The starting design was a 72-residue minibinder against a phytanoyl-CoA dioxygenase from Cyanophyceae.

Target sequence (possibly one domain of the enzyme): MQNITKHQHITRASGRCQTSYCHQPNNCHLWHRDSYPKLLSGVGKTINVYIALTEVNKFNGFEFIPNAKKDRNLSVKMTDPFSGNNFFEVTEKLAENSVPVILKPGQFVMFTDELIHRSVCNTSGQVRLSLTLRVTQPSVEVLPNYNPNYQQSVLL

Starting binder: MKIRNFSDEEVPNDPVPASIKEGTPTYRRDLLNWAINKFPLPPEVRAELLAERDADRKGFAFGEIILKAGLS

In silico complex, binder last:
């Protein structure tokens, strides 16, 4: 991996395996940031590493709104009571700026917890398999109600 | 957002094999085995996929695999 992680002194990682099925297309999400204030706390940044195991495209992957300044016009549509994460209503004008993530198998991208993004519903007719790893600065703490099936490691 | 690769070699863009079908008793294991054998994964990612494969979970659900910071 490139020198970004070297300069960020990232000491924690978590990841997940995601699948999307053609006959279960309801794994899409509303617009959000990966803040998760009931699961992660403290001062610091989190980097998500999204790894394509199968092709990721506009029909099965995710999309984001570039230039992730906080938008003062974003309304909270709902808040997940378990994680505390906010899901936003995004205007059609702002959504027109969205960019789909396109990855070949074996490619990956990294993005911060400030990125406004969402999964799209999988209409591709094929399974999408990806890994998502969450790497945190040392000041970020994993809180007790974090899913016990998640593995985590603190090592540098 | 920059796109990165695990290696310089191109990985074929093959779909998940049709023989690996949702609803079969081995679906989760077969998907993970396919992924493990297809890609030149970093050792830490491969180890996490092997651990996920060997976990005794019923069915396939979203799980989280922790990659130690081999991001050096």
């Amino acid at each position: 991996m490139q020198n970004i992680t070297k300069h960020q002194h990232i000491t924690r990682a978590s990841g997940r395996c995601q699948t999307s099925y053609c006959h279960q297309p309801n794994n899409c999400h509303l617009w959000h940031r990966d803040s998760y204030p009931k699961l992660l706390s403290g001062v610091g940044k989190t980097i998500n590493v999204y790894i394509a195991l199968t092709e990721v495209n506009k029909f099965n992957g995710f999309e984001f709104i570039p230039n992730a300044k906080k938008d003062r016009n974003l309304s909270v549509k709902m808040t997940d009571p378990f994680s505390g994460n906010n899901f936003f209503e995004v205007t059609e004008k702002l959504a027109e700026n969205s960019v789909p993530v396109i990855l070949k198998p074996g490619q990956f991208v990294m993005f911060t917890d400030e990125l406004i993004h969402r999964s799209v519903c999988n209409t591709s007719g094929q399974v999408r398999l990806s890994l998502t790893l969450r790497v945190t600065q040392p000041s970020v703490e994993v809180l007790p109600n974090y899913n016990p099936n998640y593995q985590q490691s603190v090592l540098l | 957002m920059k796109i990165r690769n695990f290696s310089d070699e191109e990985v074929p863009n093959d779909p998940v094999p049709a023989s690996i079908k949702e609803g079969t008793p081995t679906y989760r294991r077969d998907l993970l085995n396919w992924a493990i054998n297809k890609f030149p994964l970093p050792p830490e990612v491969r180890a996490e996929l092997l651990a996920e494969r060997d976990a005794d979970r019923k069915g396939f659900a979203f799980g989280e695999i922790i990659l130690k910071a081999g991001l050096s």

All structures and binding outcomes here were computed from models of the complex, and none was measured.

The binder's N-terminal loop lay along a target strand, with Arg4 and Phe6 making backbone hydrogen bonds to the target's Phe108 and Gly106. Binder Met1 and Ile3 added nonpolar packing nearby, and Asn13 hydrogen-bonded to target Glu55. Further along, binder Trp34 in helix 1 met target Thr54, and Phe39 in the following loop met target Leu53 and Pro105. The binder's Leu49 in helix 2 rested on target Leu131, while Phe60 and Leu67 in helix 3 reached target Cys17 and Leu133, respectively. Each step introduced mutations into the incumbent, the best binder up to that point.

## Step 1: F60E+I65P

Variant F60E+I65P had higher predicted target affinity than the starting design and became the incumbent. Glu60 gave up the phenylalanine's packing against target Cys17 and found no lasting partner. Ile65 had only grazed target Ser14, Leu131 and Leu133, and Pro65 only grazed target Asn26. The binder shifted, bringing its Leu32, Val45 and Glu52 against the target's Cys17, Met1 and Arg16, respectively. Proline tends to disturb a helix, so the gain may have come from repositioning.

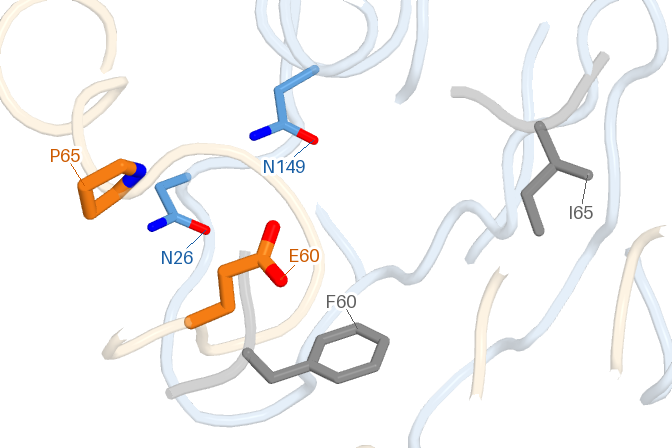
I65P and F60E near target Asn26 and Asn149, with the old binder laid onto the new pose, old side chains in gray, new ones in orange and target residues in blue. Here and below, any dashes link polar atoms that lie close in one sampled model; the text follows the consensus of the predictions, so the two can differ.

## Step 2: R4Y+R28E+E60F

The thing to know about R4Y+R28E+E60F is that it strengthened the modelled interaction, and all three mutations were carried forward. Tyr4 kept the arginine's backbone bond to target Phe108 and its packing against Phe108 and Met110. In helix 1, Glu28 hydrogen-bonded to target Tyr21, whereas Arg28 had lacked a stable partner. The restored Phe60 lay against target Gly15, Arg16 and Leu133, with a backbone bond to Gly15.

The pose moved again, drawing helix 1 onto target Leu53 and Val127 at the cost of some contacts from the N-terminal loop. New nonpolar packing plausibly helped, though no single mutation could be credited.

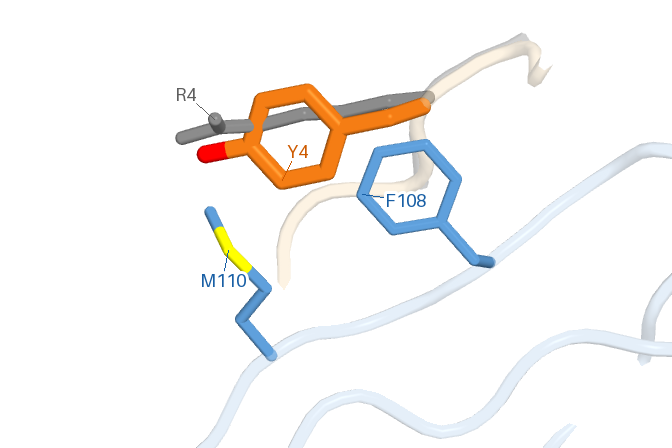
R4Y beside target Phe108 and Met110.

## Step 3: I36A+E64R

With I36A+E64R, the binder's engagement with the target was expected to be severely impaired, and the incumbent stayed. Ile36 had rested against target Leu53, and Glu64 against target Leu156. The variant could not be placed reliably, so its contacts were unknown. Alanine may have been too short to cover Leu53, or the charge reversal may have unsettled helix 3.

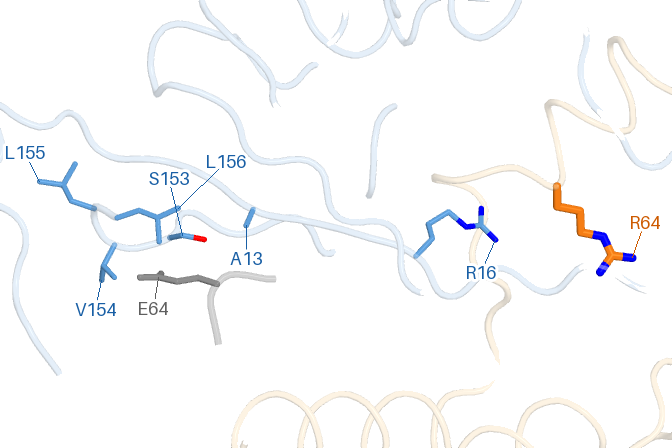
E64R overlaid on the earlier pose, near target Arg16, Leu155 and Leu156.

## Step 4: K2I+Y4I+K58E

Predicted affinity was far lower for K2I+Y4I+K58E, which was dropped. Both lysines had made only glancing contact, whereas Tyr4 had covered target Phe108 and Met110. No trustworthy pose emerged. Branched isoleucine might fit that surface less well than the longer tyrosine or arginine, but the charge changes could also have mattered.

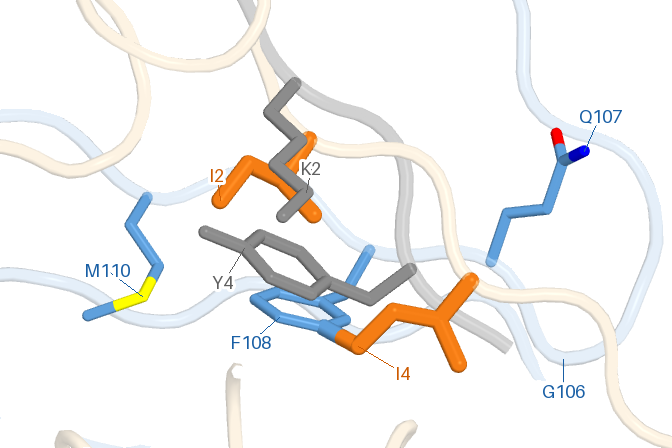
Y4I and K2I with target Gly106, Gln107, Phe108 and Met110.

## Step 5: Y4F+V11L

Y4F+V11L greatly weakened the computed interaction and was not kept. It removed the hydroxyl from the ring lying on target Phe108 and Met110, and enlarged the valine that had sat against target Pro105 and Gly106. Leucine may have crowded that spot, but with no dependable pose, the contacts did not explain so large a loss from such conservative mutations.

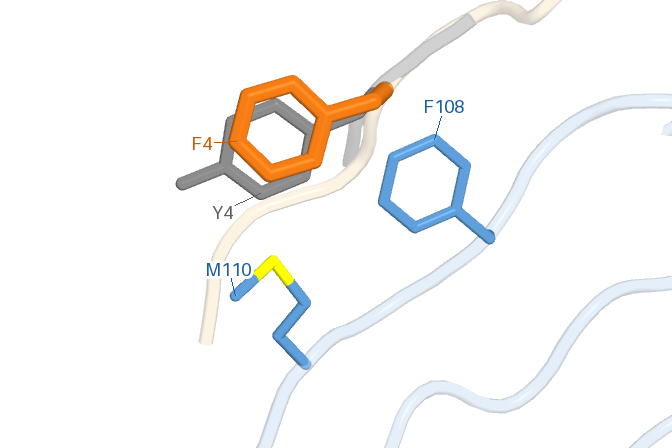
Y4F next to target Phe108 and Met110.

## Step 6: F39L+L49F+L71P

Once the binder took on F39L+L49F+L71P, its predicted engagement fell sharply, leaving the incumbent in place. Phe39 had contacted target Leu53 and Gly106, Leu49 target Leu131, and Leu71 target Phe108. The variant's placement was uncertain. Resizing two nonpolar contacts and putting proline near the end of helix 3 could each have spoiled the fit.

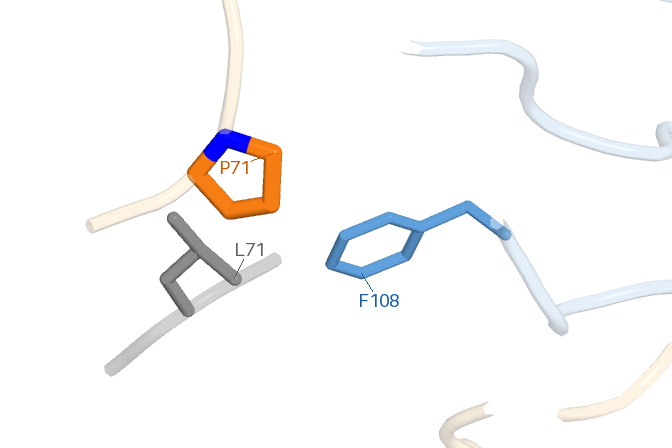
L71P overlaid on the earlier pose, with target Phe108.

## Step 7: P12S+L67K+K68H

Variant P12S+L67K+K68H had much lower computed affinity than the incumbent and was discarded. Leu67 had been seated on target Leu133, while Pro12 only brushed target Pro105 and Lys68 had no regular partner. The model settled on no clear pose. A charge at the nonpolar Leu67 contact was a likely cause, although losing the proline may also have loosened the loop.

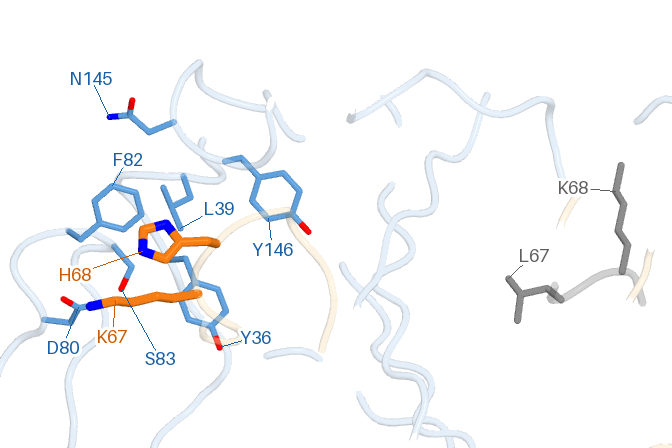
L67K and K68H overlaid on the earlier pose, with target Tyr36, Asp80, Phe82 and Tyr146.

## Step 8: K2D+F6I

K2D+F6I was predicted to weaken the interaction considerably, so it was set aside. Lys2 had skimmed target Phe108 and Val109. Phe6 had pressed against target Ile51 and Gly106 while bonding to the Gly106 backbone. No reliable new contacts could be read, but losing the ring may have undermined the loop's pairing with the target strand, as might the nearby charge reversal.

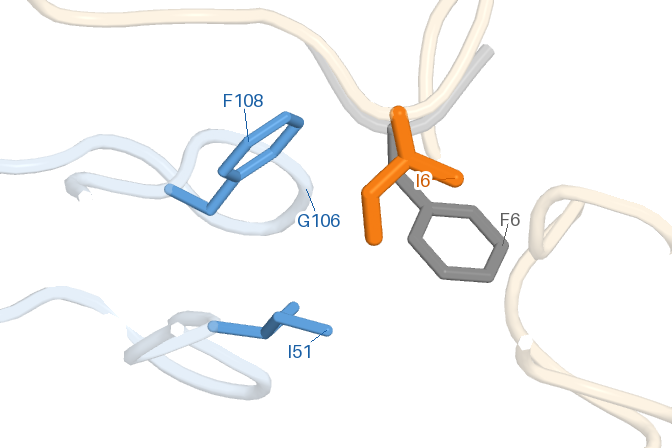
F6I with target Ile51, Gly106 and Phe108.

## Step 9: N5D+L49R+L67E

With N5D+L49R+L67E, engagement was expected to suffer badly, and the incumbent held. Asn5 had lightly touched the target around Gln107, and the two leucines had met target Leu131 and Leu133. The variant lacked a credible pose. Burying charged groups against leucines is costly, which offered a plausible explanation.

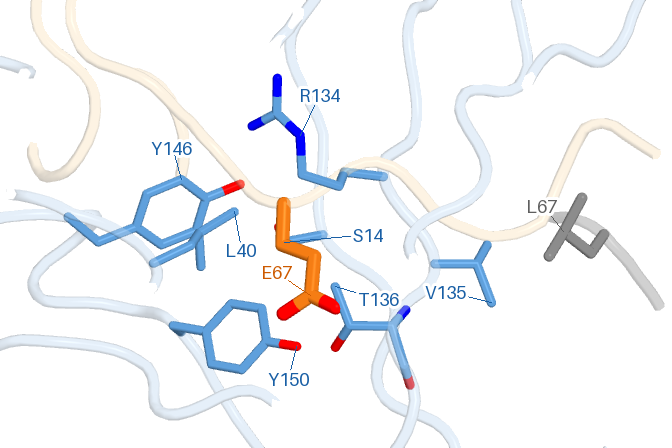
L67E overlaid on the earlier pose, near target Arg134, Val135 and Thr136.

## Step 10: E28Y+K68F

Modelled affinity for E28Y+K68F was far below the incumbent's, and neither mutation was retained. Glu28 had hydrogen-bonded to target Tyr21, while Lys68 had made no persistent contact. Bulky rings may have suited these formerly charged positions poorly, but the variant had no well-defined pose to show why.

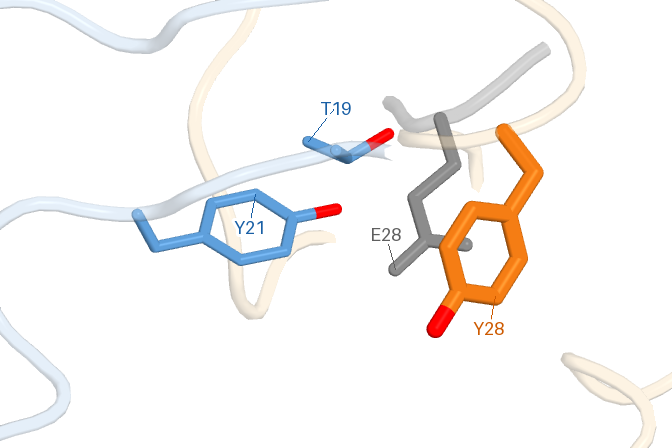
E28Y overlaid on the earlier pose, with target Thr19 and Tyr21.

## Step 11: Y4F+E28L+F60L

Y4F+E28L+F60L weakened the predicted interaction drastically and was dropped. Leu28 could not reproduce the glutamate's hydrogen bond to target Tyr21, and Leu60 offered less surface than the ring that had spanned target Gly15, Arg16 and Leu133. The binder's position was unresolved. Y4F, over target Phe108, had also featured in step 5, but other mutations obscured its effect both times.

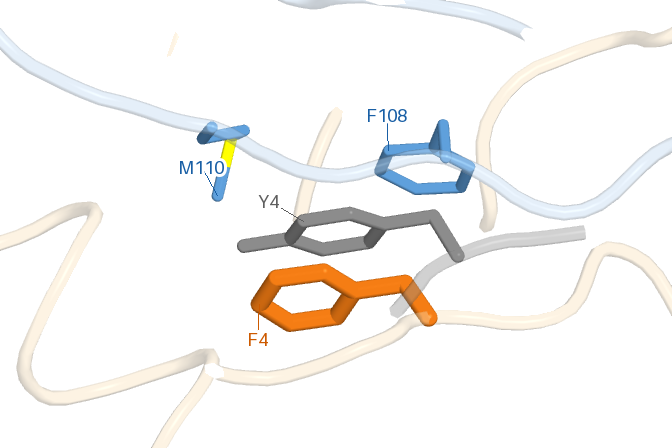
Y4F shown with target Phe108 and Met110.

## Step 12: V11E+K68E

When the binder took on V11E+K68E, its computed engagement was heavily impaired, and the incumbent remained. Val11 had fitted against target Pro105 and Gly106, and Lys68 had been largely free of the target. No convincing pose was found. Glutamate may have been too long and polar for the valine's site, and the pair also made the binder more negative.

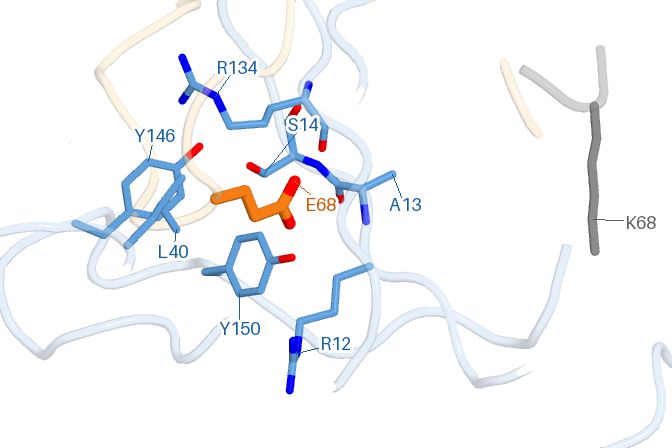
K68E overlaid on the earlier pose, near target Arg12, Ser14 and Arg134.

## Step 13: E28R+F60L+G63A

Variant E28R+F60L+G63A had far lower predicted affinity and was not adopted. Arg28 bonded to the backbone of target Cys17, replacing the glutamate's bond to Tyr21. Leu60 left the phenylalanine's site around target Gly15 to lie against Ala13 and Ser14, with a backbone bond to Gln151. Ala63, like the glycine, scarcely reached target Leu133.

In the shifted pose, the binder's N-terminal loop regained some contacts, but helix 1 lost packing against target Leu53 and Val127. That loss may have outweighed the gains.

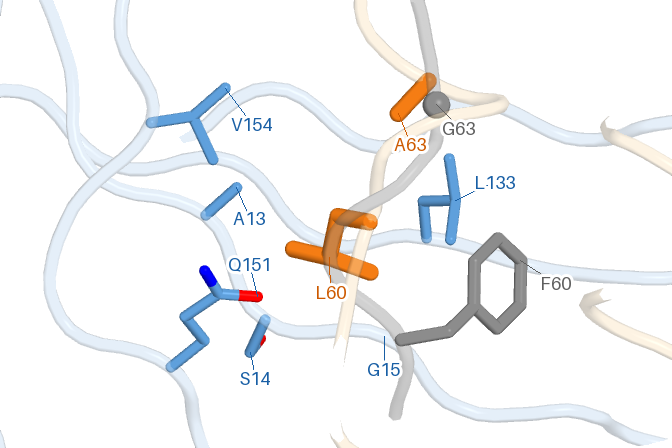
F60L and G63A with target Ala13, Ser14, Leu133 and Gln151, the old binder laid onto the new pose.

## Step 14: F60L+A61V

F60L+A61V made the modelled interaction much weaker, so the incumbent stood. It removed the ring lying against target Gly15, Arg16 and Leu133, and enlarged the alanine that had touched target Gln151. The new arrangement could not be determined. Less packing surface, or valine's poor fit in a helix, could have been responsible.

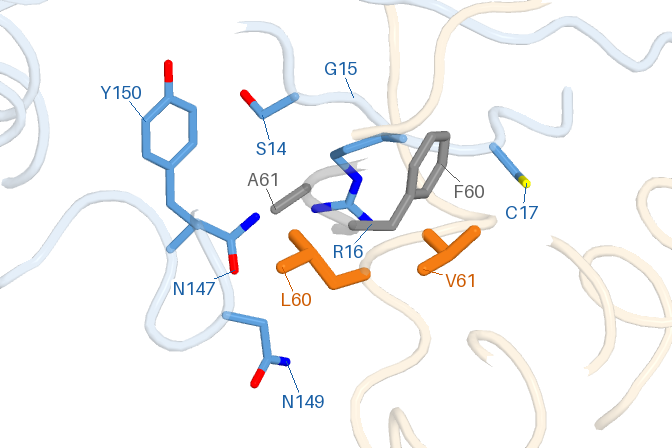
F60L and A61V overlaid on the earlier pose, near target Gly15, Arg16 and Tyr150.

## Step 15: R53E+G63A

With R53E+G63A, engagement was expected to be enhanced, and this variant became the incumbent. Arg53, in a binder loop, had lain against target Cys17 and hydrogen-bonded to Thr19, and Glu53 kept neither contact. Gly63 had hardly touched target Ala13 and Leu133, but Ala63 nestled against Leu131 and Leu133.

As the pose shifted, binder Asn5 bonded to target Gln107, binder Lys38 bonded to the backbone of target Leu53, and binder Val16 met target Val127. Losses included binder Glu28's bond to target Tyr21 and binder Phe6's contact with target Ile51. Alanine may have steadied helix 3 and filled a small nonpolar gap, but given step 13, any benefit seemed to depend on the accompanying mutations.

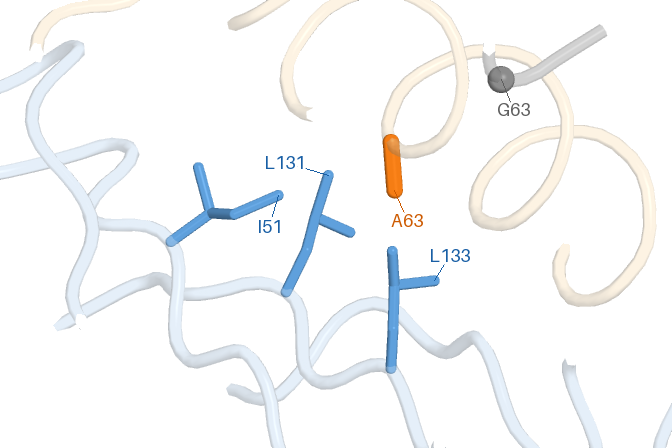
G63A with target Ile51, Leu131 and Leu133, the old binder laid onto the new pose.

## Step 16: E28R+F39D+F60H

Predicted affinity for E28R+F39D+F60H was far lower than the new incumbent's, and the variant was discarded. Binder position 28 made only marginal contact before and after. Phe39 had covered target Leu53 and Gly106, which Asp39 merely brushed. Phe60 had by now settled against target Ile10, Ala13 and Gln151, whereas His60 held no stable contact. The binder moved, and although its Phe6 regained packing, its Phe62 and Ala63 came away from target Leu53 and Leu131, respectively. Replacing two nonpolar rings with polar groups probably drove the loss.

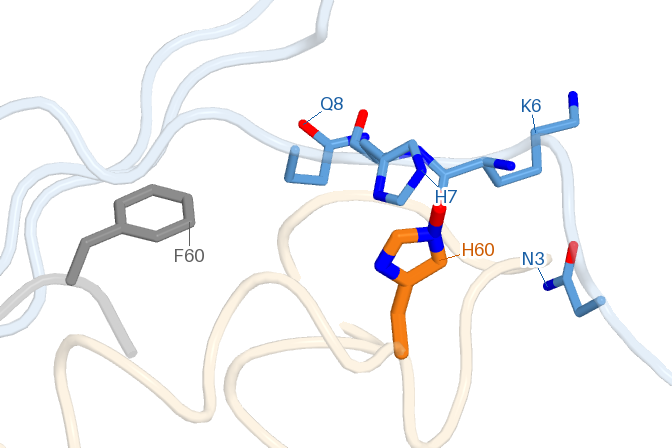
F60H with target Asn3, Lys6, His7 and Gln8, the old binder laid onto the new pose.

## The final design and the target's preferences

The best design came from step 15. It carried R4Y+R28E+R53E+G63A+I65P relative to the start and was predicted to bind far better, with a confidently modelled interface.

Final binder: MKIYNFSDEEVPNDPVPASIKEGTPTYERDLLNWAINKFPLPPEVRAELLAEEDADRKGFAFAEPILKAGLS

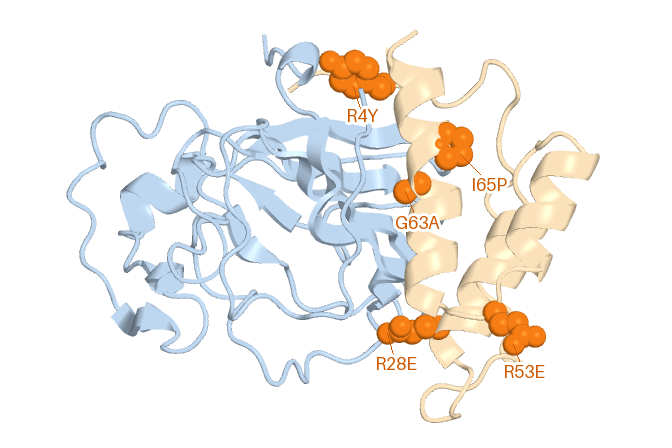
The whole final complex, with the target in pale blue, the binder in pale orange and side chains that differ from the start as orange spheres.

The predictions favored an N-terminal loop paired through the backbone of binder positions 4 and 6 with target Phe108 and Gly106. Tyrosine or arginine served at position 4, alongside phenylalanine at 6 and a compact valine at 11 against target Pro105. Binder Asn5, Asn13 and Lys38 supplied further hydrogen bonds.

They also favored broad nonpolar coverage. Binder Leu31, Trp34, Ala35 and Phe39 covered the region around target Leu53 and Leu129. In helix 3, Phe62, a small Ala63, Ile66 and Leu67 faced the target strands bearing Ile51, Phe108, Leu131 and Leu133. Phenylalanine was preferred at binder position 60 in the later poses, although step 1 improved without it.

Because no mutation was tested alone, the cautions are inferences. The predictions disfavored variants that placed charge at binder positions 11, 39, 49 or 67, traded the rings at 6, 39 or 60 for aliphatic side chains, or put histidine at 60.